Client: An arginine on a helix of ferredoxin:thioredoxin reductase rests against the loops of this antibody Fv.

The target is MDAQELYEQLKKIQEARGYRFNADMSLTMPLMRSLLANRERYGYMACPCRLASGTFDSDRDIICPCEYRDADLDEFGSCFCGLYVTDEWNKNPELRTTVPERRPPEKLLAALGKK

The starting design is VH: EVQLVQSGAEVKKPGESLKISCKGSGYDFTAYSIGWVRQMPGKGLEWMGIIGPLLESIRYSPSFQGQVTISADKSITTAYLQWSSLKASDTAMYYCARADEDTLRYPFDLWGQGTLVTVSS VL: DIVMTQTPLSSPVTLGQPASISCRSSQSLEYSEGEYLLSWLQQRPGQPPRLLIYEASKRASGVPDRFSGSGAGTDFTLKISRVEAEDVGVYYCMQTVREPYTFGGGTKVEIK

Folding the sequences together gives this model.
Amino acid sequence: MDAQELYEQLKKIQEARGYRFNADMSLTMPLMRSLLANRERYGYMACPCRLASGTFDSDRDIICPCEYRDADLDEFGSCFCGLYVTDEWNKNPELRTTVPERRPPEKLLAALGKK
Amino acid sequence: EVQLVQSGAEVKKPGESLKISCKGSGYDFTAYSIGWVRQMPGKGLEWMGIIGPLLESIRYSPSFQGQVTISADKSITTAYLQWSSLKASDTAMYYCARADEDTLRYPFDLWGQGTLVTVSS
Amino acid sequence: DIVMTQTPLSSPVTLGQPASISCRSSQSLEYSEGEYLLSWLQQRPGQPPRLLIYEASKRASGVPDRFSGSGAGTDFTLKISRVEAEDVGVYYCMQTVREPYTFGGGTKVEIK
């Protein structure tokens, strides 16, 4: 499966659930490639913009689509990676701000901890 | 109708291979994971592993790692469980079950009817 | 591995009377604050398991309101307010907070 095929399949699933992808393909396609790379490396699509620990139980909250997506969409109009956005985000460049990290610090530090 | 339909009962001898199937219909097969659960005769339930069929992302219970192979073919909406060499201790009922891939809030909300596998010499 | 212990092993109940099933885990089933990944399954004789309760207390679609779940941490309870003939079977708790996912040993509910 390549990045274009992944995008088309995720689009079918996620748009049916009311989500929208970032319309900027220069961002969305590299993110698709990074998700495929993480799937090959870890066995699941860990968030490309975060440090993954490499175990399912520890990374469960940041498997794309991550647990923080809805709160970030609601508050900022975009998820942390910028992969999922609102329609308003896509239409309005002035809304495009950096989304702060919502993941709890203890989970960020656990990615560096020993197993 | 939303359902998981498993392949029929099997009677095998030790050392034989076997591949059983679980076909999903009535829903978007790639939007969910498929788990496999063993129930030995007169016993409880054991989680064997799970597959996300879109990318074939597979995780096994340590008790079953290297003992079975989980796979899927999304083009025919089917998941598989297979053994390269059956043992008499593999005699059991095997279920497939669907899980919500996102959060596991709805773990195993849909179950197949089961496949009875009997291994005897 | 998280060990799940159910009591009782068997619960003979008079039709129309309540039943209560306990499940205890060897570790907390808290996934996030206040969210416990504990499910209850029903297996009627000769049938596959059926999801009744998820997240400790939420009823799955199509499950009658006579089934309720409660609990937190390591202690969880399934209650059937009025047992009907169709409720005969084995009930299992299951945790999905940590792999390998594990089940309780089951509680058989039967009409006496």

What holds them together?

Consultant: Every structure and outcome here is computed, and none is measured. With each chain numbered sequentially, that arginine is target R60. It lies against VL Y31 and forms backbone hydrogen bonds with VL T96 and V97. Elsewhere, CDR-H2 meets target M1, Q9, R39, M45 and F56.

Client: How is predicted binding affected by L to W at VH position 54 and Y to K at VL position 31?

Consultant: VH L54, in CDR-H2, contacts target M1 and Q9. VL Y31, in CDR-L1, contacts target R60 and hydrogen-bonds to E67. Predicted binding drops sharply, leaving no reliable pose. Tryptophan may be too bulky, or target R60 may repel lysine.

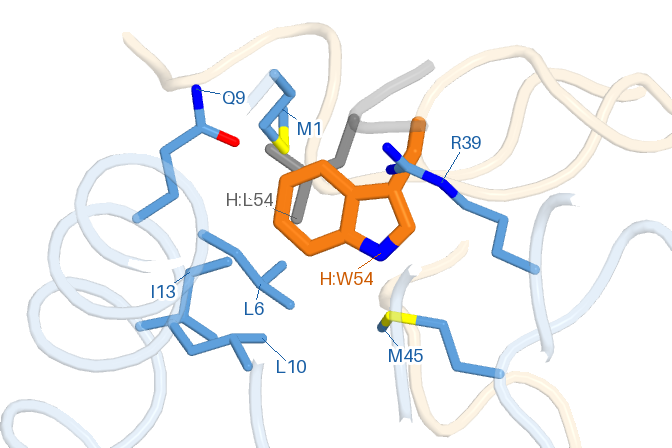
VH L to W at position 54 near target M1, Q9 and L10, with the old side chain gray, the new orange and target residues blue. Here and below, any dashes link polar atoms that lie close in one sampled model; the text follows the consensus of the predictions, so the two can differ.

Client: Should we expect improvement from VL Y to D at position 31 and V to A at 97?

Consultant: These replace the ring against target R60 and E67, and a CDR-L3 residue bonded to R60. No, expect no meaningful change. The backbone bond survives, but aspartate sits near the like-charged target E67. The pose shifts, perhaps compensating: VH T103 reaches target R60, VL S32 bonds to target E67, and VL R98 meets target D57.

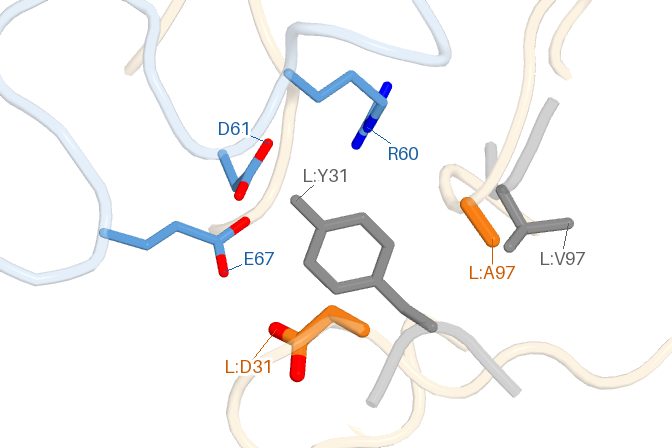
VL Y to D at position 31 and V to A at 97, with target R60, D61 and E67.

Client: Is the target predicted to be bound less tightly after VH R to W at position 59, VH L to D at 104 and VL E to N at 99?

Consultant: VH R59 and VL E99 flank target F56, the latter also making a backbone bond with target D57. VH L104, in CDR-H3, grazes target R60. Yes, it is predicted to be held far less tightly. No dependable complex emerges, possibly because packing around target F56 is disturbed.

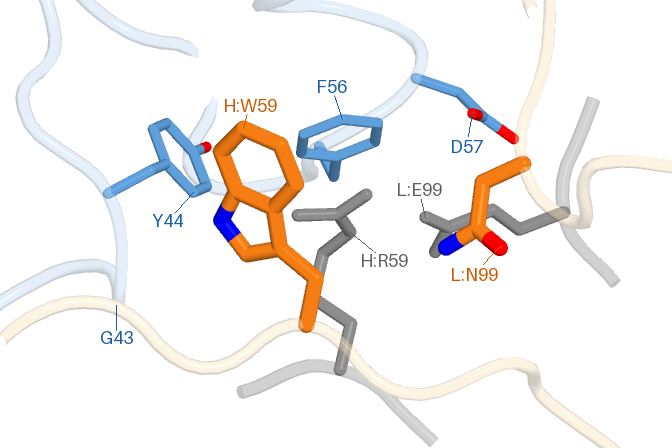
VH R to W at position 59 and VL E to N at 99, with target F56 and D57.

Client: Is the candidate with just L to H at VH position 54 expected to be stronger?

Consultant: That is the leucine against target M1 and Q9. No, it is predicted to be much weaker, with no settled pose. This lone mutation suggests that the spot suits an aliphatic side chain better than a polar ring.

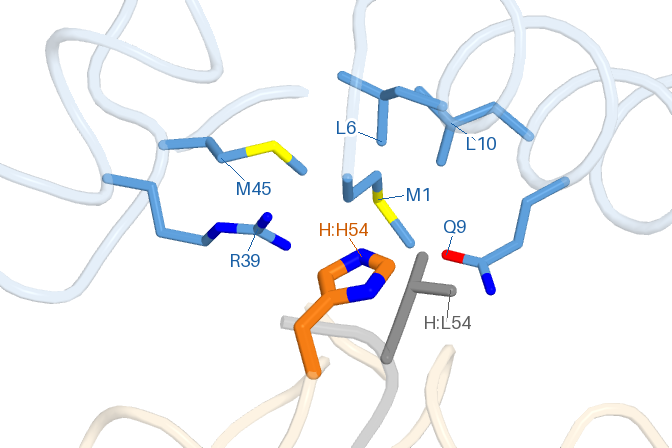
VH L to H at position 54, with target M1, Q9 and L10.

Client: Do VH R to A at position 59, VH L to V at 104 and VL Y to N at 31 improve on the baseline?

Consultant: The arginine contacts target F56, the leucine skims R60, and the tyrosine meets R60 and E67. No, the prediction is a large step backward, with uncertain placement. All three side chains shrink, so lost packing is plausible.

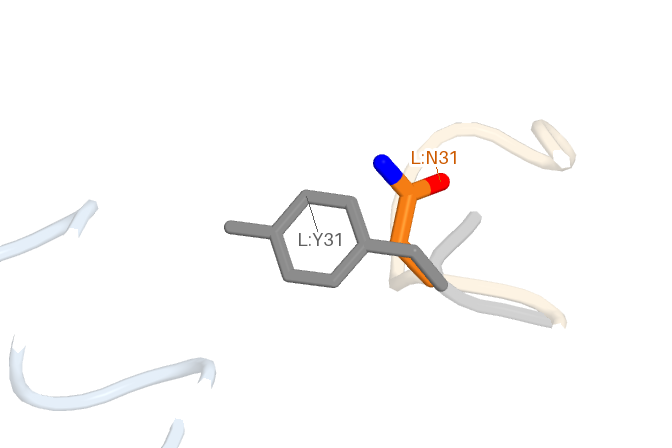
VL Y to N at position 31, with the old binder overlaid on the new pose.

Client: What do you anticipate from L to G at VH position 104 and Y to P at VL position 31?

Consultant: Both originals touch target R60, the leucine only lightly. I expect a steep decline. No convincing pose forms. Glycine loosens a backbone and proline constrains it, so either loop could change shape.

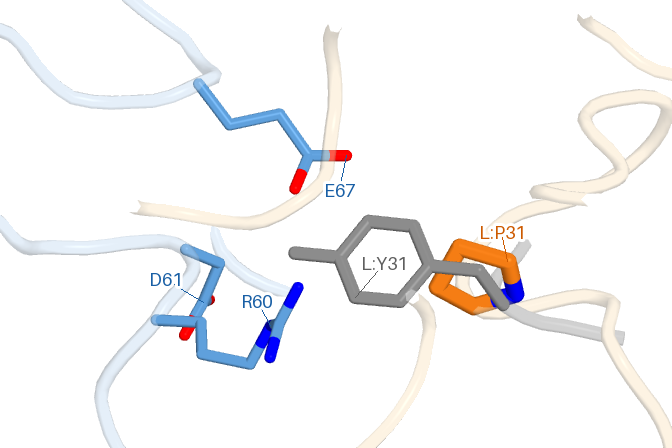
VL Y to P at position 31, with target R60, D61 and E67.

Client: How does computed binding respond to L to V at VH position 55?

Consultant: This CDR-H2 leucine contacts target M1, R39 and M45, with a backbone bond to R39. Predicted affinity rises greatly, making this the baseline. Valine gives up target M1 but keeps the rest. Its shorter, branched side chain probably fits more comfortably against target R39 and M45.

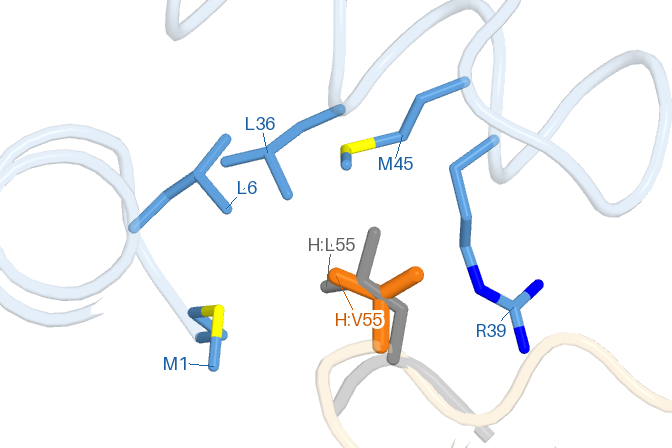
VH L to V at position 55, with target M1, R39 and M45.

Client: Should we expect gains from VH L to N at position 54, VH V to Y at 55 and VL E to N at 99?

Consultant: The leucine now contacts target Q9 and L10, the valine R39 and M45, and the glutamate F56 and D57. No, expect a severe decline. The pose is unresolved. Added polarity and bulk in CDR-H2 may hurt, though the VL mutation could contribute.

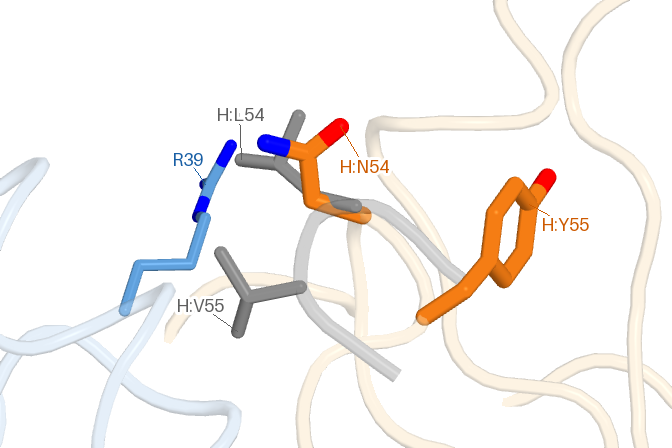
VH L to N at position 54 and V to Y at 55 near target R39, with the old binder overlaid on the new pose.

Client: Does the predicted grip loosen after R to N at VH position 59 and L to V at VL position 37?

Consultant: VH R59 lies against target F56, while VL L37, in CDR-L1, brushes target R60. Yes, the modelled grip is far looser, with no trustworthy pose. Asparagine may be too short to cover target F56, but VH R59 never changes alone.

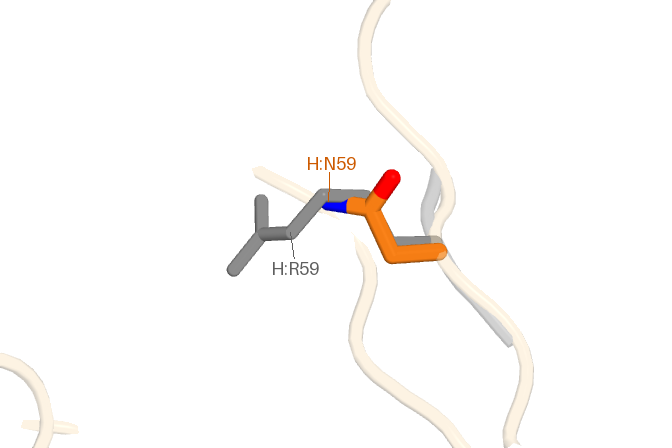
VH R to N at position 59, with the old binder overlaid on the new pose.

Client: Is Y to F at VH position 32 expected to make a stronger binder?

Consultant: This CDR-H1 tyrosine only grazes target R17. No, it is predicted to bind about as well, so the baseline stays. Phenylalanine keeps that faint contact, suggesting the hydroxyl adds little.

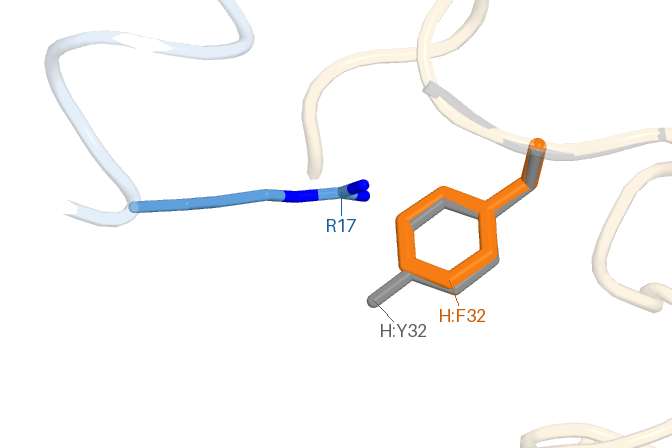
VH Y to F at position 32, with target R17.

Client: Is the candidate with VH T to L at position 30, P to I at 53 and L to P at 104 an improvement?

Consultant: The threonine skims target Q9 and I13, the proline has no consistent contact, and the leucine now brushes target E67. Yes, a predicted improvement, and all three join the baseline. VH L30 and I53 engage much as their predecessors do, but VH P104 settles against target R60. VH L54 also reaches target I13, and VH R105 forms a salt bridge with target E67. Proline may steady CDR-H3, though no single mutation can take the credit.

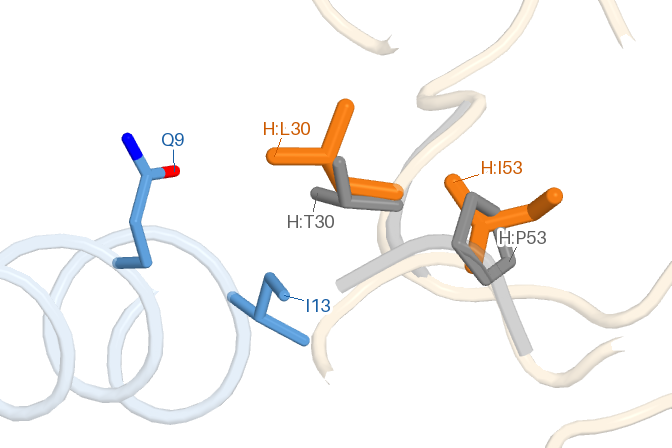
VH T to L at position 30 and P to I at 53, with target Q9 and I13.

Client: What would you expect from L to N at VH position 30?

Consultant: The leucine lightly touches target Q9 and I13. I expect essentially no change, and leucine stays. Asparagine hydrogen-bonds to target Q9, perhaps only repaying the cost of shedding water.

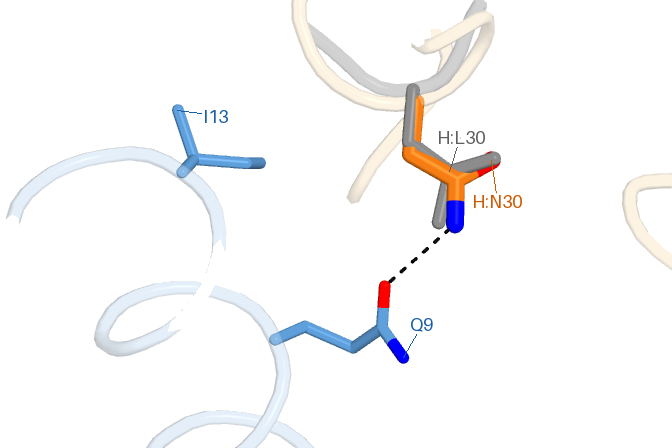
VH L to N at position 30, with target Q9 and I13.

Client: How is modelled affinity affected by R to H at VH position 105 and R to K at VL position 98?

Consultant: VH R105 pairs with target E67, and VL R98 rests on target D57. Predicted affinity goes up, and both mutations are kept. Histidine merely brushes target R60 and E67, and lysine D57 and R60. With a salt bridge lost, the contacts don't explain the gain.

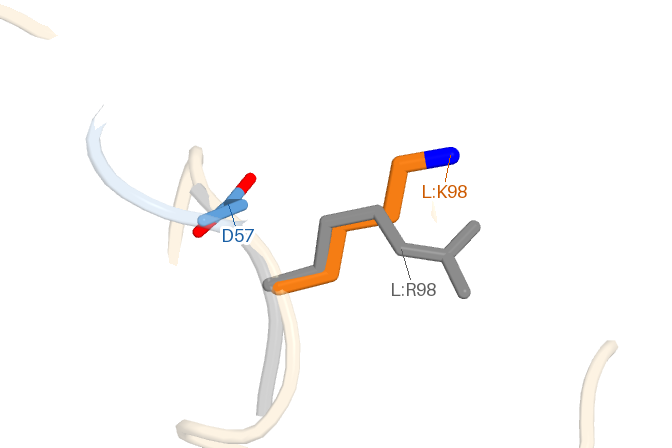
VL R to K at position 98, with target D57.

Client: Should we expect the binder to improve with VH S to D at position 57 and D to I at 100?

Consultant: The serine, in CDR-H2, skims target R39, G43 and Y44. The aspartate, in CDR-H3, forms a salt bridge with target R17. No, expect a large decline. VH D57 keeps the light contacts, but VH I100 finds no stable partner. The pose shifts, separating VH D102 from target Q14 and R69, and VH L30 from target Q9. Losing the bridge to target R17 seems the likelier cause, though it isn't isolated.

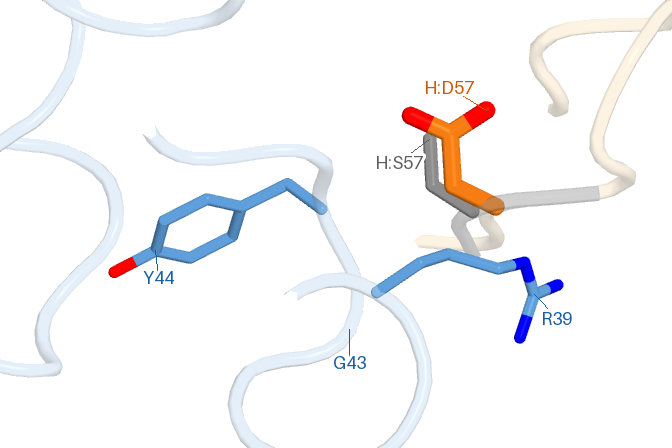
VH S to D at position 57, with target R39, G43 and Y44.

Client: Which candidate ranks best overall?

Consultant: The one carrying VH L30, I53, V55, P104 and H105 with VL K98, which is predicted to bind far better than the start.

Its sequence is VH: EVQLVQSGAEVKKPGESLKISCKGSGYDFLAYSIGWVRQMPGKGLEWMGIIGILVESIRYSPSFQGQVTISADKSITTAYLQWSSLKASDTAMYYCARADEDTPHYPFDLWGQGTLVTVSS VL: DIVMTQTPLSSPVTLGQPASISCRSSQSLEYSEGEYLLSWLQQRPGQPPRLLIYEASKRASGVPDRFSGSGAGTDFTLKISRVEAEDVGVYYCMQTVKEPYTFGGGTKVEIK

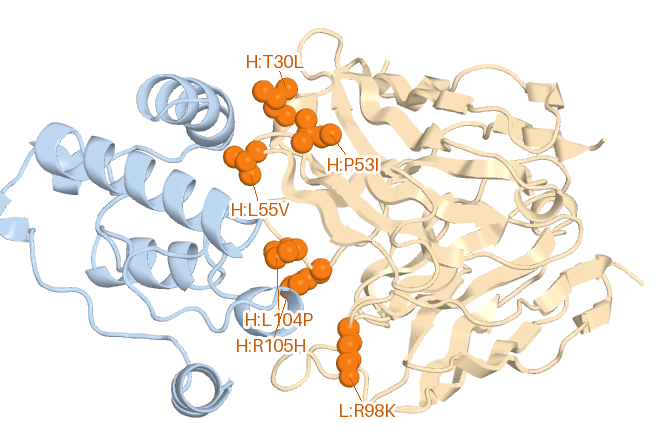
The final complex, with the target pale blue, the binder pale orange and side chains that differ from the start as orange spheres.

Client: What does this target want from a binder?

Consultant: The predictions favor aliphatic side chains in CDR-H2: leucine at VH 54 against target Q9 and L10, and compact valine at VH 55 against target R39 and M45. Single mutations support both.

Less directly, they favor acidic VH D100 and D102 facing target R17, with the latter also reaching R69, and long VH R59 and VL E99 around target F56. Target R60 takes aromatic packing from VH Y106 and VL Y31, plus backbone bonds with VH P104 and VL T96 and V97.

They disfavor polar or bulky replacements at VH 54, and combinations that remove VH R59, VH D100 or VL E99. Replacing VL Y31 is risky, although a candidate with aspartate there holds level in a shifted pose.